Editing an antibody against a Costars domain

The site on this eukaryotic Costars domain-containing protein poses a problem of mixed chemistry. Its helices set lysines beside small, nonpolar residues, and a neighbouring loop mixes greasy and polar side chains with exposed backbone. A binder has to cover the nonpolar surface while finding partners for the polar groups it takes away from water.

Target sequence: MDIDHEISLLVACLKRIAEPGPDGKLQTTFGKIFTDEILEQQLESLVGTMKAAKKRGIISFEGQMLLQGAHDHVVVTLLKDE

Starting antibody variable domains: VH: QVQLVQSGAEVKKPGSSVKVSCKASGYTLTNDALHWVRQAPGQGLEWMGWIVPLYGLTQYNEKFKGRVTITADKSTSTAYMELSSLRSEDTAVYYCAREGGREYYWGQGTTVTVSS VL: DIQMTQSPSSLSASVGDRVTITCKASQNIRSYYAWYQQKPGKAPKSLISSASSLHSGVPSRFSGSGSGTDFTLTISSLQPEDFATYFCQQHYNDLWTFGQGTKVEIK

The predicted pose of the binder on its target:
């Protein structure tokens, strides 16, 4: 399994739907990522890919639990453009 | 219907190892993260770690200092937690729990008794 | 590590009572906490995540509030099926940490 490919799909989604935040880095929310229909068709595991991307320092978000509804407001920031 | 079915109760001697299984049905094991949590008799819950089965990516609670290994077999939709160098304080019910983006499910638990 | 301290450790209440359980975190965890219900011999059941978000199938008599370090779970009118042990949980850092639990018993 090529984890880099799954992460590249996540990064492409962020480039499409996110907007510059206070520090100039692209930001969106977990809720917006979760409901993106393009990404849903591309990824096998959104939560798994997000955990992997965070562990690699590609994205950031607070906390270690992502549930639709409860965590929709969690800000996701793109740290590295890969 | 999403279900997590765990292996049966085990009795172990100190110093040995135990491997608990957690079989997923009603969904594909690779879709999200799976956590392991234990509960000693009369005590609270203690998080052990998680796995992303798609990648084999893990994160562990440092309390276990490398005694825990979490794995997954995608072909059988089964995750495993192995705890080595067992001590009497490892006597507990061990739970697997699914973190899916929509839902969070728990297995029924596996009782592990470590008797001297 | 972030410690979660629940109070009380147990309480006795009657059907219809309003019950409040509190949890304190050893540092600011913002809204990254959850509440679980557990009955004897059963796995925990998720009630509330991220402050006040009720999980599917959880009755509206359950509510959560708080941010930062002090959090509450409230049961507005206790029902017979609510006698159980309740745990708070933080998921702000790299760990999940649970409180020691609060046992709600019939008076």
């Amino acid at each position: 399994m090529d984890i880099d490919h799954e992460i590249s799909l996540l990064v492409a989604c962020l480039k499409r739907i996110a907007e510059p935040g206070p520090d100039g880095k692209l930001q969106t929310t977990f809720g917006k990522i979760f409901t993106d229909e393009i990404l849903e068709q591309q990824l096998e595991s959104l939560v798994g890919t997000m955990k992997a991307a965070k562990k690699r320092g590609i994205i950031s978000f607070e906390g270690q639990m992502l549930l639709q509804g409860a965590h929709d407001h969690v800000v996701v920031t793109l740290l590295k453009d890969e | 219907q999403v279900q997590l079915v765990q292996s049966g109760a085990e009795v172990k001697k100190p110093g040995s190892s135990v491997k608990v299984s957690c079989k997923a049905s009603g969904y594909t094991l690779t879709n999200d993260a799976l956590h392991w949590v234990r509960q000693a008799p009369g005590q609270g819950l203690e998080w052990m770690g998680w796995i992303v089965p798609l990648y084999g990516l893990t994160q562990y609670n440092e309390k276990f200092k490398g005694r825990v290994t979490i794995t997954a077999d995608k072909s059988t939709s089964t995750a495993y937690m192995e705890l080595s160098s067992l001590r009497s304080e490892d006597t507990a019910v061990y739970y697997c729990a699914r973190e899916g983006g929509r839902e969070y499910y728990w297995g029924q638990g596996t009782t592990v008794t470590v008797s001297s | 590590d972030i410690q979660m301290t629940q109070s009380p450790s147990s309480l006795s209440a009657s059907v219809g009572d309003r019950v409040t359980i509190t949890c304190k975190a050893s540092q600011n965890i913002r809204s990254y906490y959850a509440w679980y219900q557990q009955k004897p011999g059963k796995a925990p059941k998720s009630l509330i995540s991220s402050a006040s978000s009720l999980h599917s199938g959880v009755p509206s008599r359950f509510s959560g509030s708080g941010s930062g370090t002090d959090f509450t779970l409230t049961i507005s009118s206790l029902q017979p099926e609510d006698f159980a042990t309740y745990f708070c949980q933080q998921h702000y850092n790299d760990l999940w940490t649970f409180g020691q639990g609060t046992k709600v018993e019939i008076k």

None of these antibodies has been made or assayed, so every structure and binding effect here is computed. Residues are numbered sequentially along each chain. Each step is compared with the reference, the best design up to that point.

Step 1. Given glycine in place of light-chain Ser53 and arginine in place of light-chain Asp94, the model expects much weaker binding. In the reference, Ser53 rests against target Ala70 and Asp94 grazes target Gln64. The variant has no reliable pose, so its contacts cannot be read, and neither the lost side chain nor the reversed charge can be singled out. The starting design remains the reference.

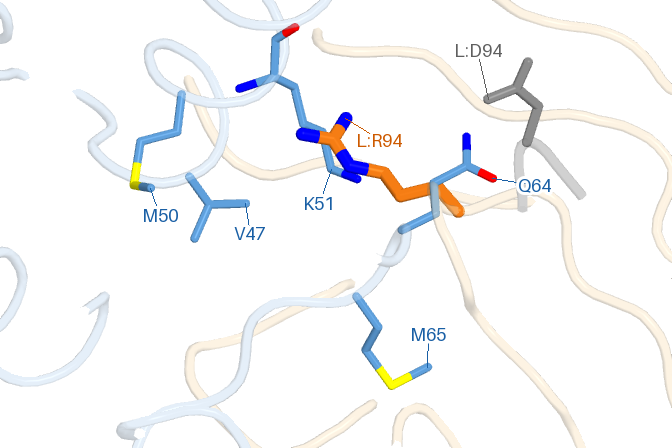
Arginine (orange) in place of light-chain Asp94 (gray), overlaid on the earlier pose, with target Lys51, Gln64 and Met65 in blue. Only one of the repeated predictions is pictured each time, with dashes for its possible hydrogen bonds; the text counts only contacts that most of the models share.

Step 2. According to the structural model, threonine in place of heavy-chain Gln59 leaves binding essentially unaffected. The glutamine only brushes target Lys55 and Gln64, whereas threonine hydrogen-bonds to Lys55, as does the backbone of heavy-chain Thr58. Bonds to an exposed lysine may gain little over the water they replace. The edit is not kept.

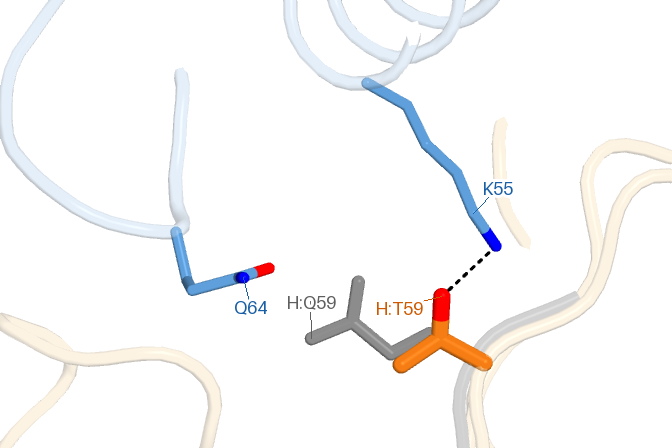
Threonine in place of heavy-chain Gln59, with target Lys55 and Gln64.

Step 3. Due to valine in place of heavy-chain Ala33, the predicted interaction is greatly reinforced. Alanine in this first heavy-chain loop touches target Lys51; valine keeps that contact and also reaches target Val47, plausibly filling a nonpolar gap against the helix. The surroundings adjust: heavy-chain Thr30 gains a hydrogen bond to target Glu44, heavy-chain Arg102 moves from target Phe34 to Gln68, and contacts with target Ser45 and Glu6 lapse. This design becomes the reference.

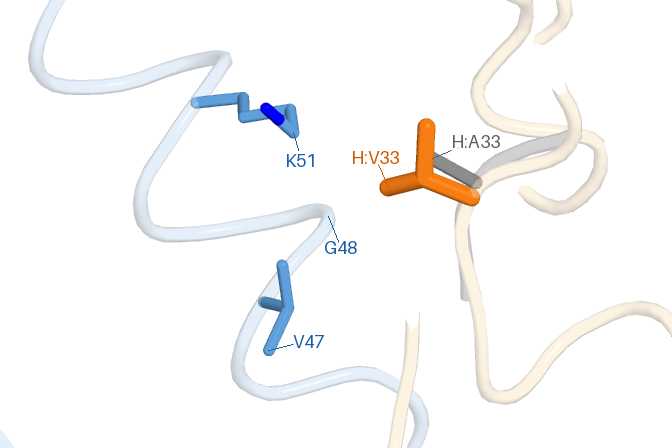
Valine in place of heavy-chain Ala33, with target Val47, Gly48 and Lys51.

Step 4. Given isoleucine in place of heavy-chain Val52, binding is expected to diminish. Valine lies against target Gly48, and isoleucine extends to Ala52 as well, but the newly gained contacts of heavy-chain Thr30 and Arg102 disappear. Glycine lets a partner come very close to a helix, so the extra carbon may push the antibody out of register. Valine stays.

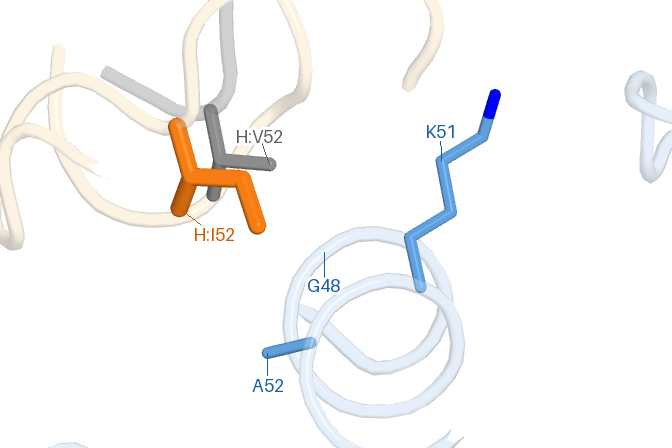
Isoleucine in place of heavy-chain Val52, with target Gly48, Lys51 and Ala52.

Step 5. According to the structural model, isoleucine in place of heavy-chain Leu34 together with asparagine in place of light-chain His91 increases binding. Position 34 has no persistent target contact in either form. Asparagine preserves the backbone hydrogen bond to target Gln64 and the packing on Met65 but gives up His71, while light-chain Trp96 settles against Gln64. A smaller residue may let this loop sit more snugly, although an indirect effect of the isoleucine is also possible. Both edits enter the reference.

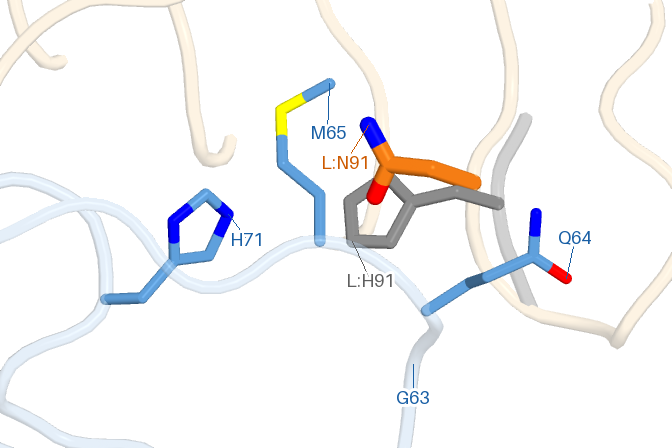
Asparagine in place of light-chain His91, with target Gln64, Met65 and His71.

Step 6. Due to leucine in place of heavy-chain Gly101 and methionine in place of light-chain Asn91, the modelled interaction is severely undermined. Both keep their backbone hydrogen bonds, to target Gln68 and Gln64 respectively, and leucine adds contact with target Phe34. However, light-chain Ser50 loses its hold on target Ala70, and light-chain Tyr32 shifts its hydrogen bond from the side chain of target Glu62 to its backbone. The added bulk may displace the light chain, with either edit responsible. Both are dropped.

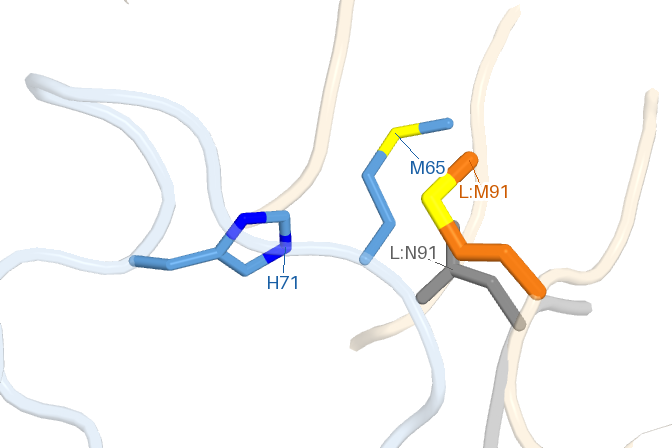
Methionine in place of light-chain Asn91, with target Met65 and His71.

Step 7. Given methionine in place of heavy-chain Thr58 and asparagine in place of heavy-chain Arg102, the model expects sharply diminished binding. Position 58 still only skims target Lys55, and position 102 still lies against target Gln68. The contacts do not explain the loss, and the edits cannot be judged separately. The reference stands.

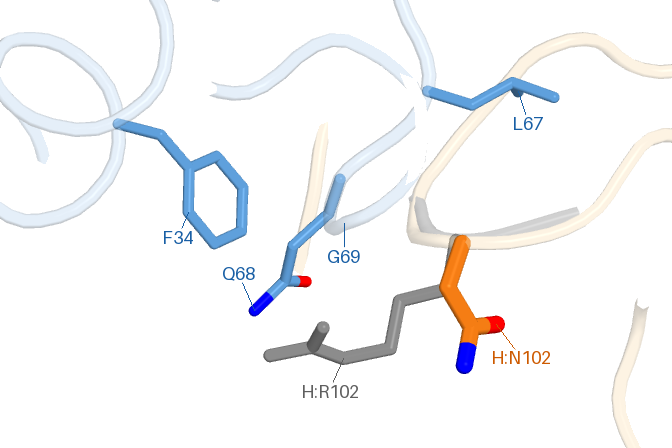
Asparagine in place of heavy-chain Arg102, with target Phe34, Leu67 and Gln68.

Step 8. According to the structural model, leucine in place of heavy-chain Tyr55 makes little difference to binding. In the current reference, tyrosine packs against target Ile3 and Glu6 and hydrogen-bonds to Glu6 and Thr49. Leucine retains only Ile3, which suggests that nonpolar cover counts for more here than the hydroxyl's bonds. Tyrosine is retained.

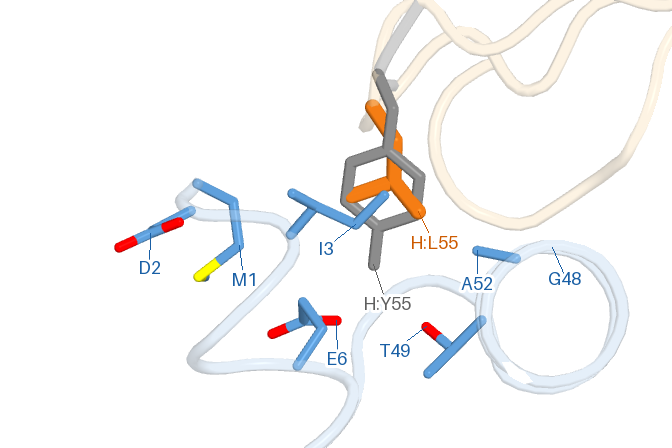
Leucine in place of heavy-chain Tyr55, with target Ile3, Glu6 and Thr49.

Step 9. Due to asparagine in place of heavy-chain Leu57, the predicted interaction is badly undermined. Leucine covers target Ala52 and Lys55, while asparagine scarcely reaches Ala52. The two side chains are similar in size, so polarity is the likely cause: an amide is a poor match for an alanine methyl and the hydrocarbon stem of a lysine. Leucine stays.

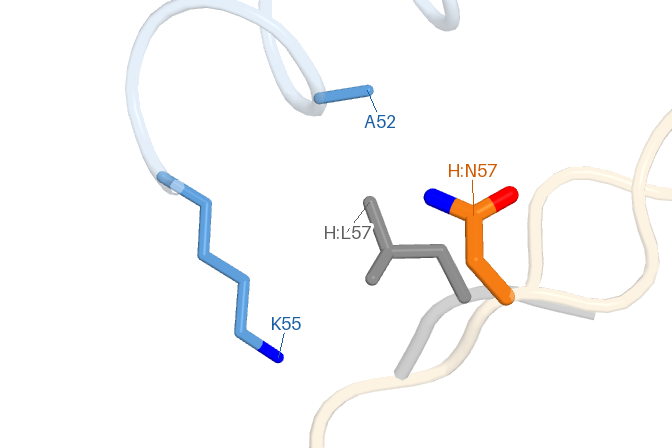
Asparagine in place of heavy-chain Leu57, with target Ala52 and Lys55.

Step 10. Given tryptophan in place of heavy-chain Glu99 and threonine in place of heavy-chain Tyr104, binding is expected to fall steeply. Glu99, in the third heavy-chain loop, forms a salt bridge with target Lys51, hydrogen-bonds to the backbone of Leu66 and touches Met65. Tryptophan keeps only Met65. Threonine loses the tyrosine's packing on Met65 and just grazes target Leu67. Either loss could be costly, and neither edit is kept.

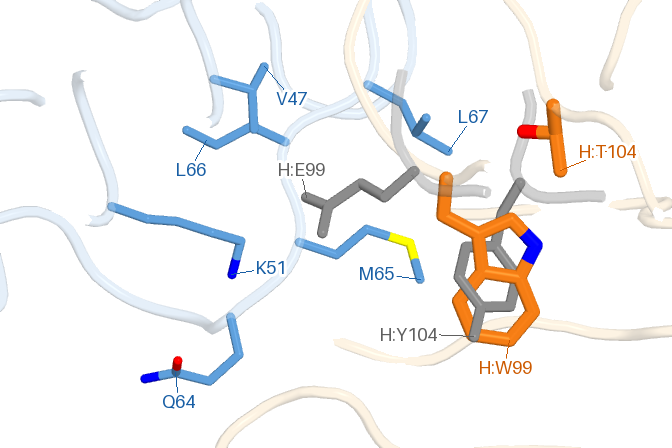
Tryptophan and threonine in place of heavy-chain Glu99 and Tyr104, with target Lys51, Met65, Leu66 and Leu67.

Step 11. According to the structural model, glycine in place of heavy-chain Glu99 greatly decreases binding. The salt bridge, the bond to the target backbone and the Met65 contact all vanish, and new contacts from heavy-chain Thr30 and Asp32 do not compensate. This edit isolates the position. Together with the tryptophan variant, it suggests that the carboxylate matters because it ties target Lys51 and Leu66 to the antibody at once. Glutamate stays.

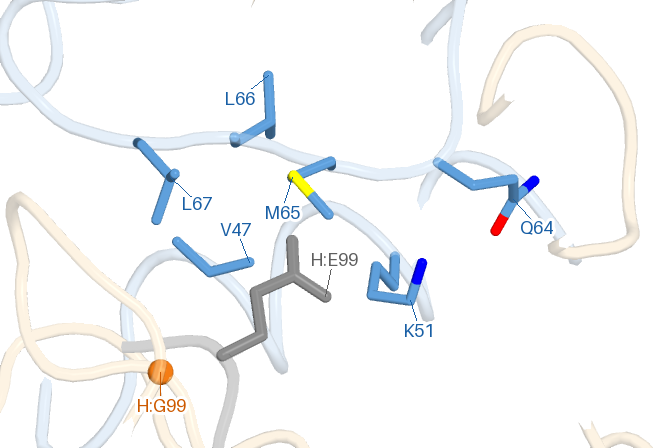
Glycine in place of heavy-chain Glu99, with target Lys51, Met65 and Leu66.

Step 12. With histidine in place of light-chain Leu95, the modelled interaction is practically undisturbed. Neither side chain makes lasting contact with the target, which probably explains why such different chemistry is tolerated. The reference is unchanged.

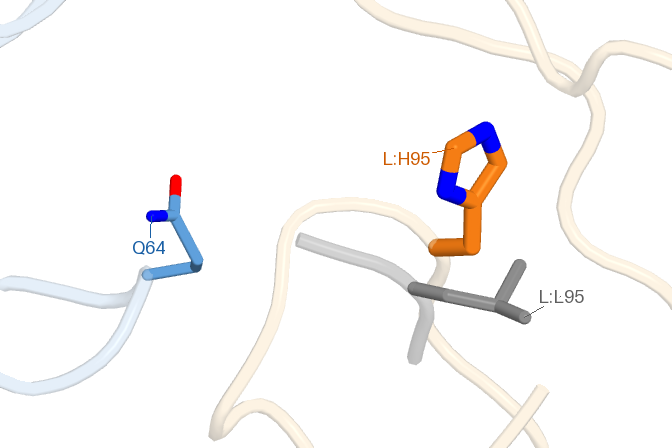
Histidine in place of light-chain Leu95, with target Gln64.

Step 13. Given aspartate in place of light-chain Tyr32, the model expects diminished binding. Tyrosine hydrogen-bonds to target Glu62 and lies across Glu62, Gly63 and Val74. Aspartate keeps only Gly63 and brings its negative charge close to Glu62. Repulsion and the loss of the ring's surface probably both contribute. The edit is rejected.

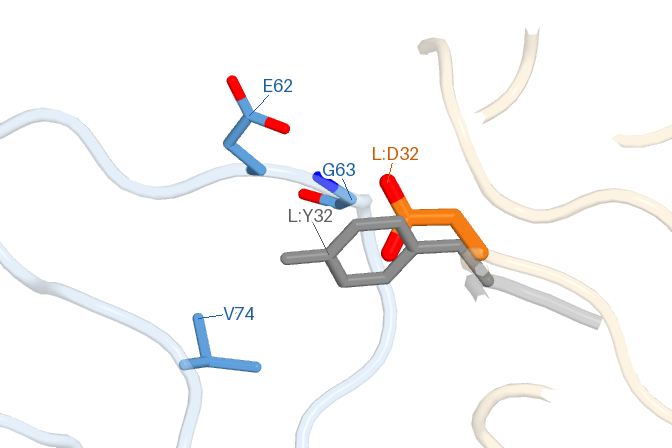
Aspartate in place of light-chain Tyr32, with target Glu62, Gly63 and Val74.

Step 14. According to the structural model, tyrosine in place of heavy-chain Asp32 leaves binding about where it was. Both residues make only glancing contact with target Ser45, so the ring apparently finds nothing useful to cover. Aspartate is retained.

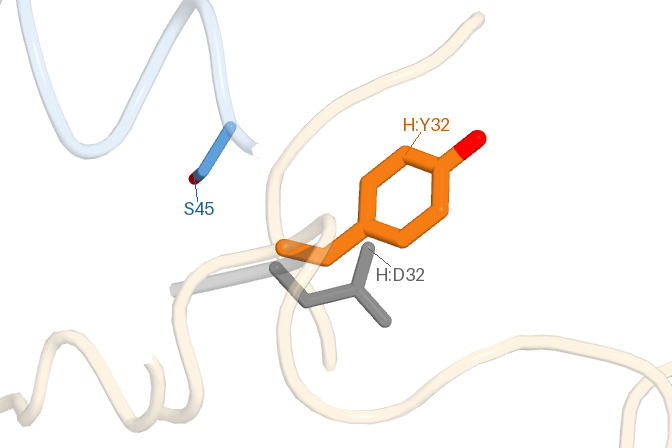
Tyrosine in place of heavy-chain Asp32, with target Ser45.

Step 15. Due to phenylalanine in place of heavy-chain Tyr104, the predicted interaction is reinforced. Both rings pack against target Met65, so the contacts alone do not account for the gain. One reasonable inference is that removing the hydroxyl avoids burying a polar group beside methionine, while preserving the ring that the earlier threonine lacked. This design becomes the reference.

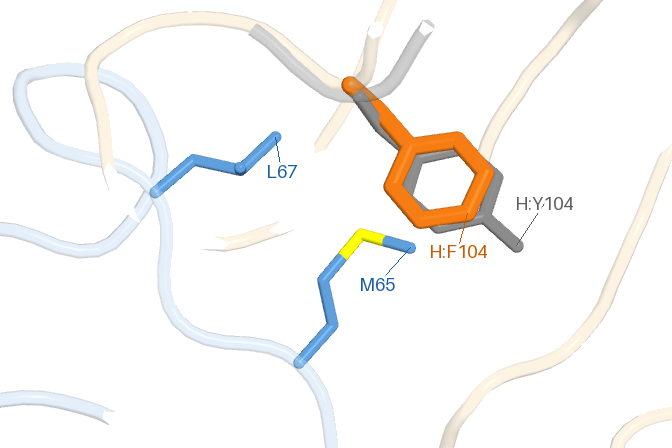
Phenylalanine in place of heavy-chain Tyr104, with target Met65 and Leu67.

Step 16. Given leucine in place of heavy-chain Glu99 and histidine in place of light-chain Asp94, much weaker binding is expected. In the reference, Glu99 engages target Val47, Lys51, Met65 and Leu66, and Asp94 rests on target Gln64. The model cannot place the variant with confidence. Losing the carboxylate would fit the earlier results at position 99, but the histidine may contribute too. Both edits are discarded.

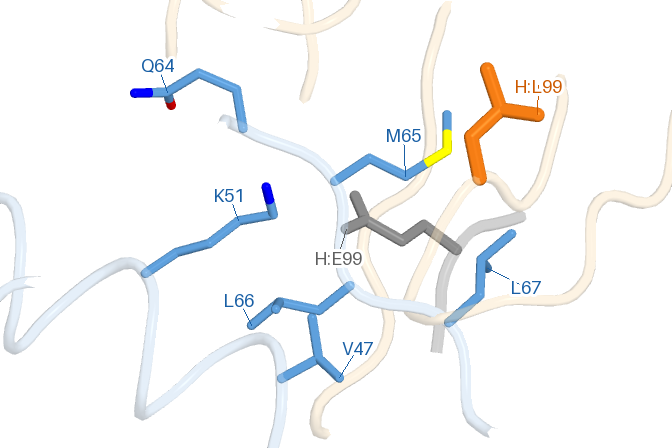
Leucine in place of heavy-chain Glu99, overlaid on the earlier pose, with target Val47, Lys51, Met65 and Leu66.

The best design is the one from step 15, carrying heavy-chain Val33, Ile34 and Phe104 and light-chain Asn91. Its interface is modelled with confidence, and it is predicted to bind far better than the starting antibody.

Final sequence: VH: QVQLVQSGAEVKKPGSSVKVSCKASGYTLTNDVIHWVRQAPGQGLEWMGWIVPLYGLTQYNEKFKGRVTITADKSTSTAYMELSSLRSEDTAVYYCAREGGREFYWGQGTTVTVSS VL: DIQMTQSPSSLSASVGDRVTITCKASQNIRSYYAWYQQKPGKAPKSLISSASSLHSGVPSRFSGSGSGTDFTLTISSLQPEDFATYFCQQNYNDLWTFGQGTKVEIK

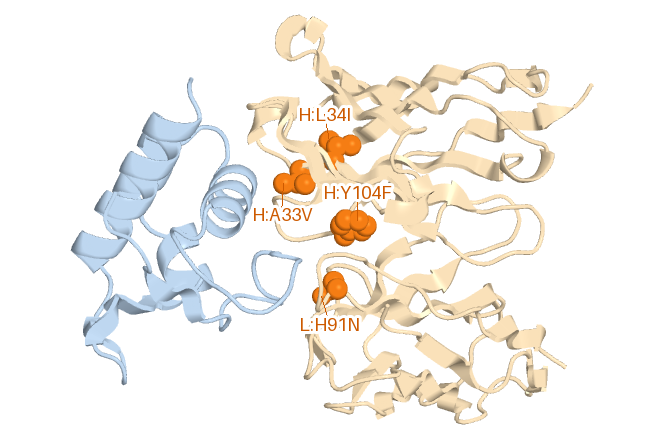
The final complex, with the target in pale blue, the antibody in pale orange and the side chains that differ from the start as orange spheres.

Against the target's helices, the predictions favor closely fitted nonpolar side chains: heavy-chain Val33 on target Val47 and Lys51, heavy-chain Val52 on target Gly48, and heavy-chain Leu57 on target Ala52 and Lys55. Heavy-chain position 55 accepts either tyrosine or leucine over target Ile3. Amid this packing they favor an acid, heavy-chain Glu99, paired with target Lys51 and the Leu66 backbone.

Along the target's loop, they favor phenylalanine at heavy-chain 104 against Met65 and tyrosine at light-chain 32 beside Glu62. Heavy-chain Gly101 and light-chain Asn91 bond to the backbone of target Gln68 and Gln64; small residues seem prudent at both, although that evidence comes only from paired edits, as does the case for keeping heavy-chain Arg102 and light-chain Asp94. The predictions argue against removing the acid at heavy-chain 99, putting a polar group at heavy-chain 57, enlarging heavy-chain 52 or placing negative charge near target Glu62. The edits at heavy-chain 32 and 59 and light-chain 95 offer little predicted gain.